The starting design was an antibody Fv, made of a heavy chain (HC) and a light chain (LC), that sat against a helical surface of a bacterial nucleotidyltransferase. All structures and outcomes described here were computed, and none was measured in an experiment.

Target sequence: MSTEVRWHYRFRNFSRAYTLLREALEREVAELNELEREGVIQRFEYTFELAWLTLKDRLEYDGVVLATVTPRNVIREAFAAKLITDGAAWTDMLTDRNLMSHTYDFARFETVIENIRNRYLALLDDLYQRFGLEALE

Starting design: VH: QVQLQESGPGLVKPSETLSLTCSISGVSISNYYWSWIRQSPGKGLEWIGYIYFSGDAKYNPSLKSRLTISVDTSKNQFSLKITSVTAADTAVYYCASSPIELPFLILYWGQGTPVTVSS VL: EIVLTQSPATLSVSPGGRASLSCRASQSTSFSVSWYQQKPGQAPRLVIYGASNLMTDISPRFSGSRSGTDFNLTISRMQSGDFAVYFCQQARVRSRTFGQGTKLEIK

This is the structural model for those sequences.
Amino acid sequence: MSTEVRWHYRFRNFSRAYTLLREALEREVAELNELEREGVIQRFEYTFELAWLTLKDRLEYDGVVLATVTPRNVIREAFAAKLITDGAAWTDMLTDRNLMSHTYDFARFETVIENIRNRYLALLDDLYQRFGLEALE
Amino acid sequence: QVQLQESGPGLVKPSETLSLTCSISGVSISNYYWSWIRQSPGKGLEWIGYIYFSGDAKYNPSLKSRLTISVDTSKNQFSLKITSVTAADTAVYYCASSPIELPFLILYWGQGTPVTVSS
Amino acid sequence: EIVLTQSPATLSVSPGGRASLSCRASQSTSFSVSWYQQKPGQAPRLVIYGASNLMTDISPRFSGSRSGTDFNLTISRMQSGDFAVYFCQQARVRSRTFGQGTKLEIK
């Protein structure tokens, strides 16, 4: 009987976070109050954190030696290893996540949520579905 | 390895209760969400609802007042009941499943069982 | 309430030809679709997920794409096993929605 691999465990946590983020995005941003908008952004930040850590664990499982363990380096290595297909979009997502962590401007939250919805959710969805099917194998 | 098989009466009288069972083999019932989906010529595929092994169920809102989905973990089975059936409930009924990690994808399907609602 | 509208309802294609099937979502929800193939007398099976990712064992002659709320399935070099009904499907956490199907038949 095989033991659950480390990236499978990390991915399961990512999948739970992704599902919560996706549920929060089922409503239009205009229907959300300020606390709810902050909640969506916090769910995105947490989901992104688990996404790049899943990529890290998968790279290590595949035998890749990471010189530096940072989100940016992991994204670059994951693209080189063909674990993700749009490295530029993942890098933009990282940049926007970092900006979100340093803003307290509630008016900006609507724009941020629309960017998550229209650009970044698809990247997380691709990781979720592809790695989920691989984890069943 | 997931194998699903529907069973139940193929003919149900109007106003009575349609009752179906899905037998599960090859997997643990706790690792999946378990769905009922039906297919009729006029409406195509229609999702009915799903259940988790804990007994938590979600239903299609248009049918919710008439639906019960239940799970019996000791028999590795889940079931569907639709009350007050009409000709509109005539369909092929599928049980299906999604892994708990991939709740949005329907990966495993039963063979389907036709049910006719007729006098 | 998401509605998935598929077109055309029926598409006739010669063997070896190319088929293009459309699925449009009624709302700009950001959520992608999956495509299911159903042969006569069989249950549907998942062939494409996340709009464009092929399931294991699905020929690369199948491809999927997305532009906003418009989703397309393309099958090149049609073979006998490809003539079937195709459904698009989108999921929310507590619900699932299917399109009405496109029947792909031999010309």
């Amino acid at each position: 009987m095989s033991t659950e691999v480390r990236w499978h465990y990390r991915f399961r946590n990512f999948s739970r976070a992704y599902t919560l983020l996706r549920e929060a995005l089922e409503r239009e941003v205009a229907e959300l109050n300020e606390l709810e908008r902050e909640g969506v952004i916090q769910r995105f930040e947490y989901t992104f954190e688990l996404a790049w850590l899943t990529l890290k664990d998968r790279l290590e499982y595949d035998g890749v030696v990471l010189a530096t363990v940072t989100p940016r380096n992991v994204i670059r290595e994951a693209f080189a290893a063909k674990l993700i297909t749009d490295g530029a979009a993942w890098t933009d997502m990282l940049t926007d996540r970092n900006l979100m962590s340093h803003t307290y401007d509630f008016a900006r939250f609507e724009t941020v949520i629309e960017n998550i919805r229209n650009r970044y959710l698809a990247l997380l969805d691709d990781l979720y579905q592809r790695f989920g099917l691989e984890a069943l194998e | 390895q997931v194998q699903l098989q529907e069973s139940g009466p193929g003919l149900v009288k109007p106003s009575e209760t349609l009752s179906l069972t899905c037998s599960i083999s090859g997997v643990s019932i706790s690792n999946y969400y378990w769905s009922w989906i039906r297919q009729s010529p006029g409406k195509g595929l229609e999702w009915i609802g799903y259940i988790y092994f804990s007994g938590d169920a979600k239903y299609n809102p248009s049918l919710k007042s008439r639906l019960t989905i239940s799970v019996d973990t000791s028999k590795n089975q889940f079931s569907l009941k639709i009350t007050s059936v009409t000709a509109a409930d005539t369909a092929v009924y599928y049980c299906a499943s999604s892994p708990i990690e991939l709740p949005f994808l329907i990966l495993y399907w039963g063979q389907g069982t036709p049910v006719t609602v007729s006098s | 309430e998401i509605v998935l509208t598929q077109s055309p309802a029926t598409l006739s294609v010669s063997p070896g030809g190319r088929a293009s099937l459309s699925c449009r979502a009624s709302q700009s929800t950001s959520f992608s679709v999956s495509w299911y193939q159903q042969k006569p007398g069989q249950a549907p099976r998942l062939v494409i997920y996340g709009a464009s990712n092929l399931m294991t064992d699905i020929s690369p002659r199948f491809s999927g794409s997305r532009s906003g709320t418009d989703f397309n399935l393309t099958i090149s070099r049609m073979q006998s096993g490809d003539f079937a009904v195709y459904f698009c499907q989108q999921a929310r956490v507590r619900s699932r929605t299917f399109g009405q199907g496109t029947k792909l038949e031999i010309k």

Numbering runs sequentially along each chain, and residues without an HC or LC label belong to the target. CDR-H3 lay across a largely nonpolar patch that included Y18, Y128, L133 and L136, while LC Y49 and LC M55 also met L133. CDR-L1 reached R117 and L121, and CDR-L3 faced the charged group of R22, E23 and E26.

## Mutant 1: HC F104→W

HC F104, in CDR-H3, rested against Y18, R22 and Y128. On the matter of exchanging it for tryptophan, predicted binding suffered greatly. The mutant could not be placed reliably on the target, so no new contacts could be assigned. Tryptophan is also aromatic, but its double ring may have been too broad for the space among these three side chains.

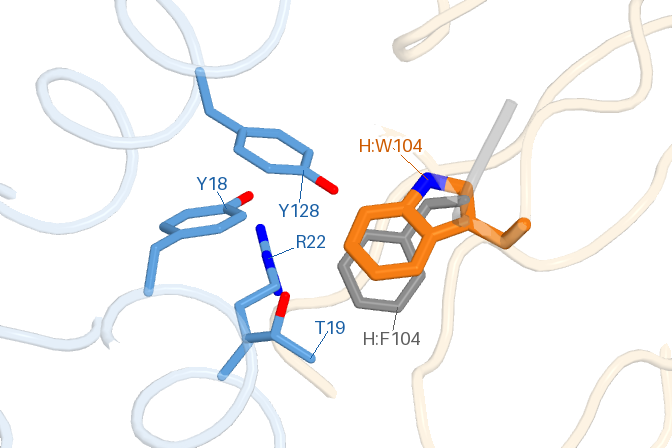
HC F104→W near target Y18, T19, R22 and Y128, with the old side chain in gray, the new one in orange and target residues in blue. Only one of the repeated predictions is pictured each time, with dashes for its possible hydrogen bonds; the text goes by what most predictions agree on, which may be fewer bonds.

## Mutant 2: LC F31→Y

LC F31, in CDR-L1, lay against R22, E26 and L121. Incorporating tyrosine was predicted to reduce affinity sharply, and left the binding arrangement uncertain. Tyrosine adds only a hydroxyl group, but that group needs room and a hydrogen-bonding partner, and this site may have lacked one or both.

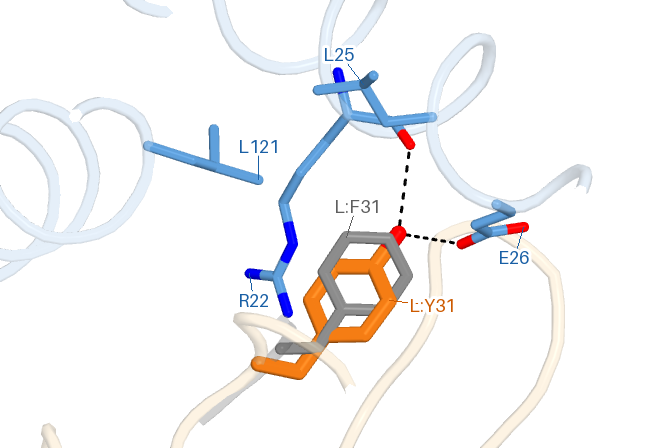
LC F31→Y beside target R22, L25, E26 and L121.

## Mutant 3: LC G50→Q

LC G50, in CDR-L2, only grazed Q129. When glutamine was put in its place, predicted binding went far down, and no dependable complex emerged. A glycine with little contact can still matter, because it lets two surfaces approach closely. Glutamine may have obstructed that approach or strained the loop.

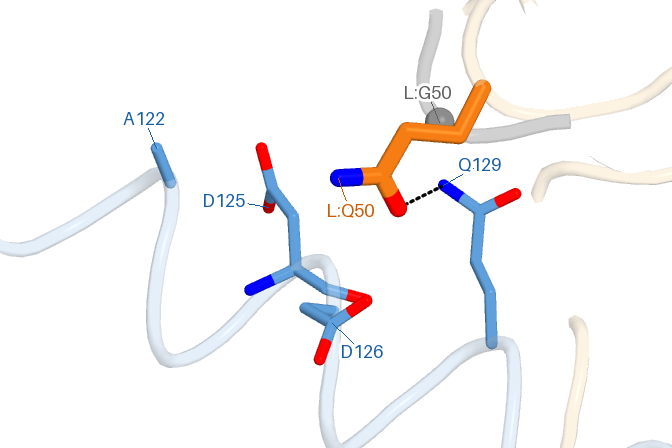
LC G50→Q with target A122, D125, D126 and Q129.

## Mutant 4: HC F104→I

This substitution replaced the ring lying among Y18, R22 and Y128 with a branched aliphatic group. After HC F104→I, the binder was expected to hold the target much more loosely than the starting design did. Its position on the target was unresolved. Together with the tryptophan result, this suggested that the site needed a flat ring of phenylalanine's size, and that hydrophobicity alone was insufficient.

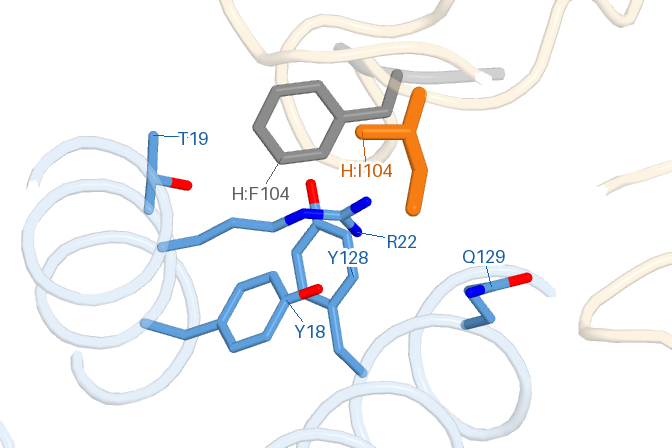
HC F104→I among target Y18, T19, R22, Y128 and Q129.

## Mutant 5: LC R92→S

LC R92, in CDR-L3, leaned on E26 and formed a hydrogen bond to its backbone. In the serine mutant, predicted target binding was greatly diminished, with no trustworthy structure to inspect. Serine was probably too short to reproduce these contacts, and it also removed a positive charge from an acidic neighborhood.

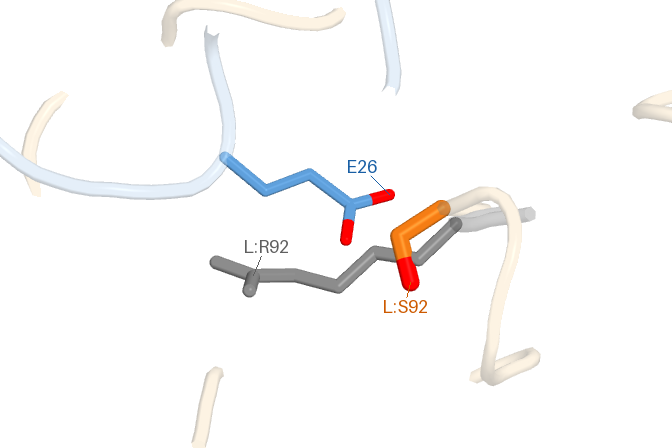
LC R92→S next to target E26.

## Mutant 6: HC L102→V

HC L102, in CDR-H3, nestled against Y128, Q129, G132 and L133. With the starting design still the baseline, valine lowered predicted affinity steeply and gave no well-defined complex. Since G132 has no side chain, it presumably left a hollow in the helix surface that leucine could reach into. Valine is shorter and branches closer to the backbone.

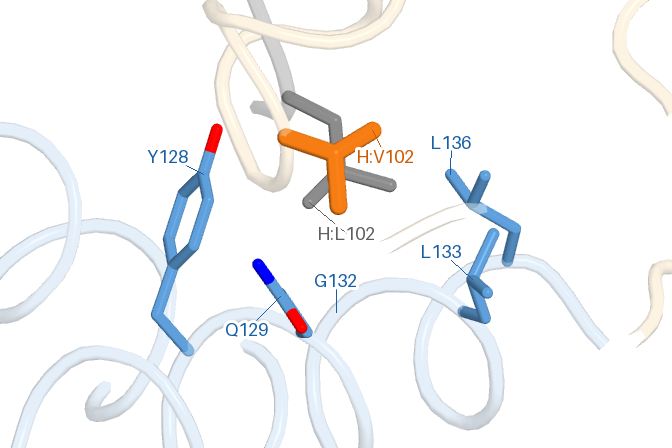
HC L102→V with target Y128, Q129, G132, L133 and L136.

## Mutant 7: LC S30→D

LC S30, in CDR-L1, touched R117 and L121 and made a hydrogen bond to the R117 backbone. With aspartate here, predicted binding improved, and this mutant became the best design so far.

The aspartate only brushed R117 and N118. Elsewhere, HC E101 gained a salt bridge with R12, and HC F104 gained contact with T19. A negative charge near R117 may have helped even without close pairing, and the distant changes suggested that the Fv had settled a little differently. The local contacts alone did not explain the gain.

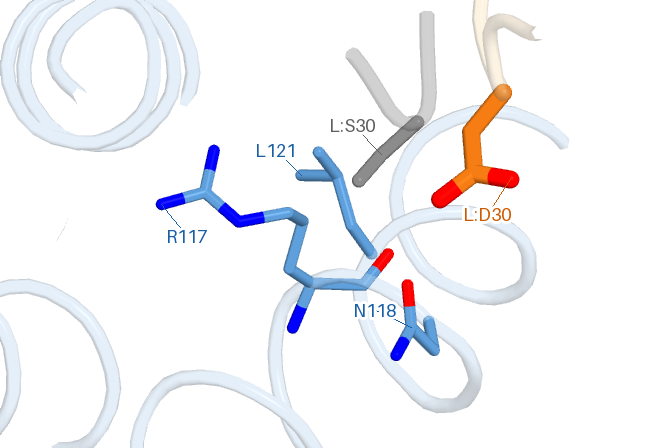
LC S30→D near target R117, N118 and L121.

## Mutant 8: LC M55→Y

In the design now carrying LC D30, the CDR-L2 residue LC M55 made only light contact with L133. Incorporating tyrosine was predicted to weaken binding severely, and the complex could no longer be modelled with confidence. So small a contact did not account for the loss. A rigid ring may have crowded a space that flexible methionine could adapt to.

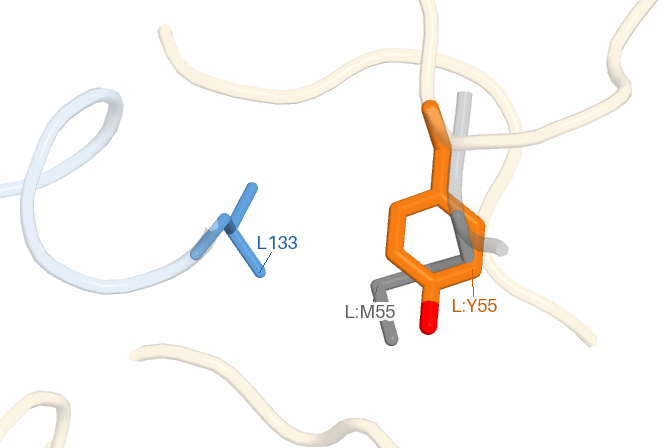
LC M55→Y beside target L133.

## Mutant 9: HC L102→I

HC L102 now lay against Y128, G132 and L133. When it was changed to its isomer, isoleucine, computed binding fell far below that of the best design so far. No reliable binding arrangement was found. Isoleucine matches leucine in size but, like valine, branches at the β-carbon. The two results therefore pointed to side-chain shape, or its effect on the loop backbone, as the likely constraint.

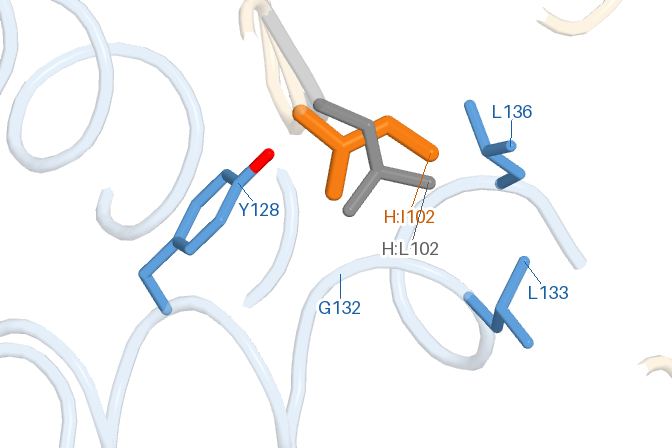
HC L102→I, laid onto the earlier design's pose, with target Y128, G132, L133 and L136.

## Mutant 10: LC D30→E

LC D30 sat at the fringe of R117 and N118, and glutamate lengthened it by one methylene group. After this substitution, the binder was predicted to hold on about as tightly as the best design so far, which was retained.

Glutamate skimmed the same two residues. LC R94 gained a salt bridge with E26, while LC Y49 lost contact with Q129. Charge seemed to matter more than exact length at this lightly engaged position.

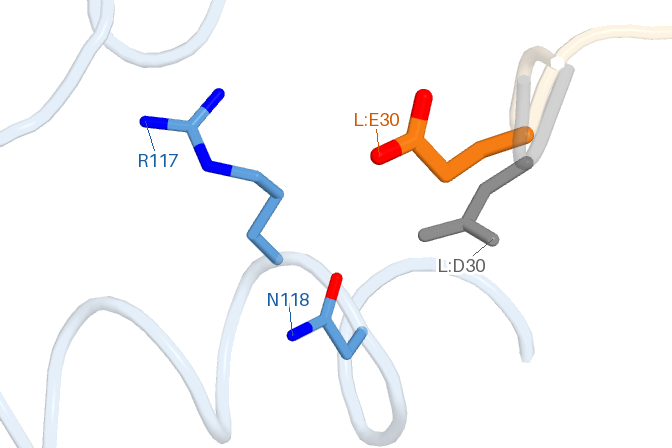
LC D30→E near target R117 and N118.

## Mutant 11: LC R92→V

LC R92 still rested on E26, though without its earlier hydrogen bond. In the valine mutant, predicted binding was heavily diminished and the placement of the Fv was uncertain. Neither a small polar residue nor a small nonpolar one had replaced arginine successfully. Its reach, its charge or both were probably needed.

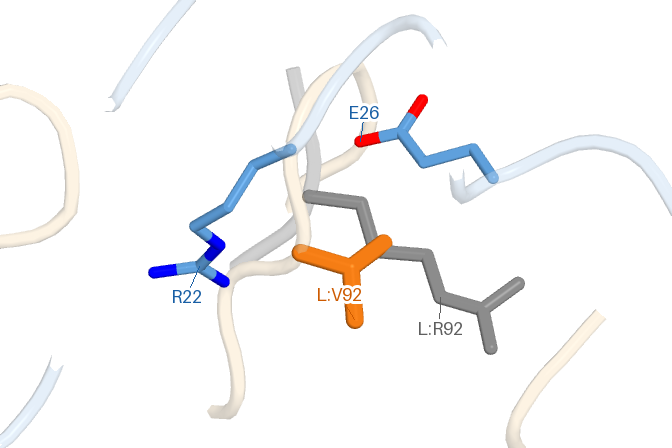
LC R92→V, laid onto the earlier design's pose, with target R22 and E26.

## Mutant 12: HC E101→N

HC E101, in CDR-H3, touched F11, A135 and L136 and formed a salt bridge with R12. Relative to the best design so far, asparagine raised predicted affinity, and it was carried forward alongside LC D30.

HC N101 fitted against F11, R12 and S15, and its backbone made a hydrogen bond to S15. HC L102 also regained contact with Q129. A shorter, neutral side chain may have suited this partly nonpolar site well enough to outweigh the lost salt bridge.

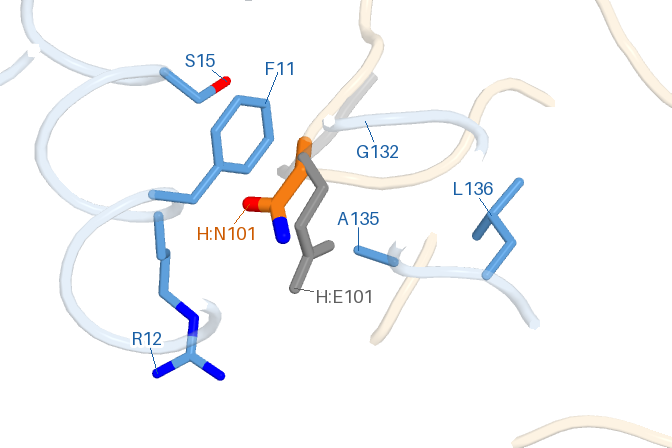
HC E101→N with target F11, R12, S15, G132, A135 and L136.

## Mutant 13: HC P103→L

HC P103, in CDR-H3, lay against Y128. On changing it to leucine, predicted binding improved, making this the best design so far, with three substitutions.

The backbones of HC L103 and HC L102 both formed hydrogen bonds to Y128, although HC L102 no longer packed against it. HC N101 lost contact with R12 and now bonded to S15 through its side chain instead of its backbone. In CDR-H2, HC K58 gained a salt bridge with E23. Proline restricts the backbone and has no amide hydrogen to donate, so the benefit may have come more from removing it than from the leucine side chain.

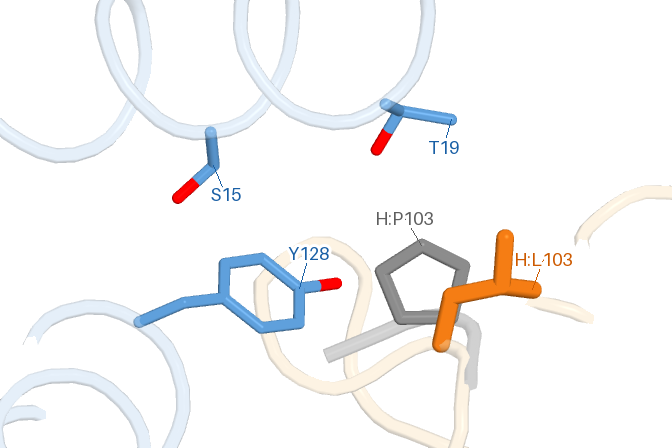
HC P103→L near target S15, T19 and Y128.

## Mutant 14: HC K58→S

HC K58 now formed a salt bridge with E23. Incorporating serine was predicted to reduce affinity greatly, and lysine was kept.

The serine made no lasting contact with the target. HC N101, LC F31 and LC R92 also lost their packing against S15, R22 and E26, respectively. New hydrogen bonds from the HC I100 backbone to Y128 and from LC S32 to R22, plus contact between HC F104 and Q129, evidently did not compensate. The salt bridge may have helped hold the wider interface in register.

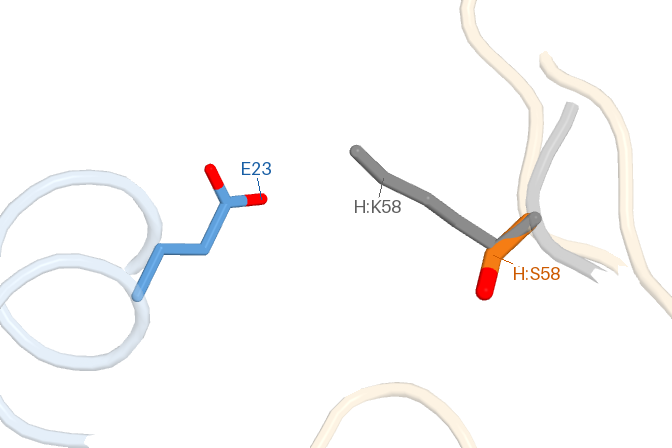
HC K58→S beside target E23.

## Mutant 15: LC D30→G

By this stage, LC D30 lay against R117 and formed a salt bridge with it. When glycine took its place, predicted binding dropped a long way, so aspartate stayed.

Glycine had no persistent target contact. LC F31 shifted from R22 toward A122, while LC S32 and the LC A91 backbone made hydrogen bonds to R22. Both the HC K58 salt bridge with E23 and the HC N101 hydrogen bond to S15 disappeared. Since aspartate and glutamate had fared alike and serine less well, loss of the negative charge was a plausible cause, perhaps compounded by a more flexible loop.

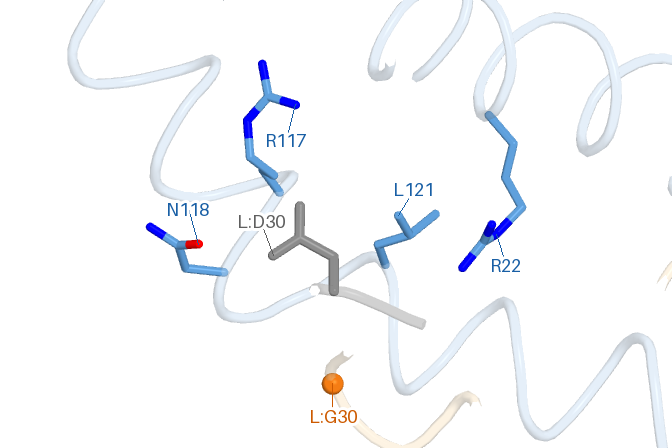
LC D30→G with target R22, R117, N118 and L121.

## The resulting design

The best design overall was mutant 13, which combined LC S30→D, HC E101→N and HC P103→L. Its interface was modelled with confidence, and its predicted binding was far better than that of the starting design.

Final design: VH: QVQLQESGPGLVKPSETLSLTCSISGVSISNYYWSWIRQSPGKGLEWIGYIYFSGDAKYNPSLKSRLTISVDTSKNQFSLKITSVTAADTAVYYCASSPINLLFLILYWGQGTPVTVSS VL: EIVLTQSPATLSVSPGGRASLSCRASQSTDFSVSWYQQKPGQAPRLVIYGASNLMTDISPRFSGSRSGTDFNLTISRMQSGDFAVYFCQQARVRSRTFGQGTKLEIK

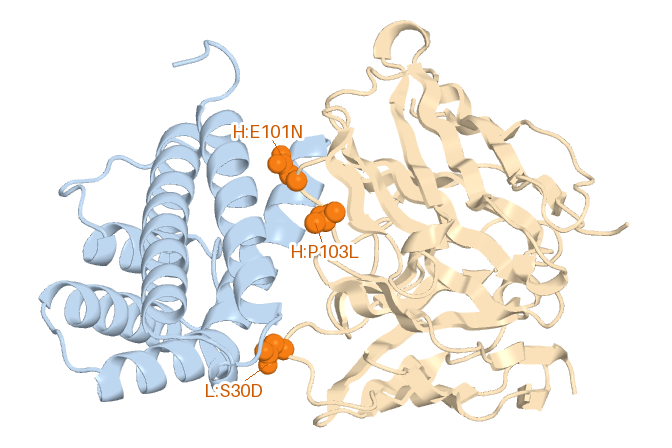
The whole final complex, with the target in pale blue, the binder in pale orange and side chains that differ from the start as orange spheres.

At the center of the interface, the predictions favored precisely shaped hydrophobic residues: phenylalanine at HC 104 among Y18, R22 and Y128, leucine at HC 102 over G132 and L133, and phenylalanine at LC 31 against R22. In CDR-H3 they also favored a short, neutral amide at HC 101 near F11 and S15, and leucine over proline at HC 103, where the backbone could bond to Y128.

Around this center, they favored complementary charges. An acidic residue at LC 30 suited R117, while the long basic side chains of HC K58 and LC R92 suited E23 and E26. LC R94 paired with both glutamates, although it was never varied.

The substitutions to avoid, according to the predictions, were β-branched residues at HC 102 or HC 104, larger rings at HC 104 or LC 31, added bulk at LC 50 or LC 55, and small uncharged residues at HC 58, LC 30 or LC 92.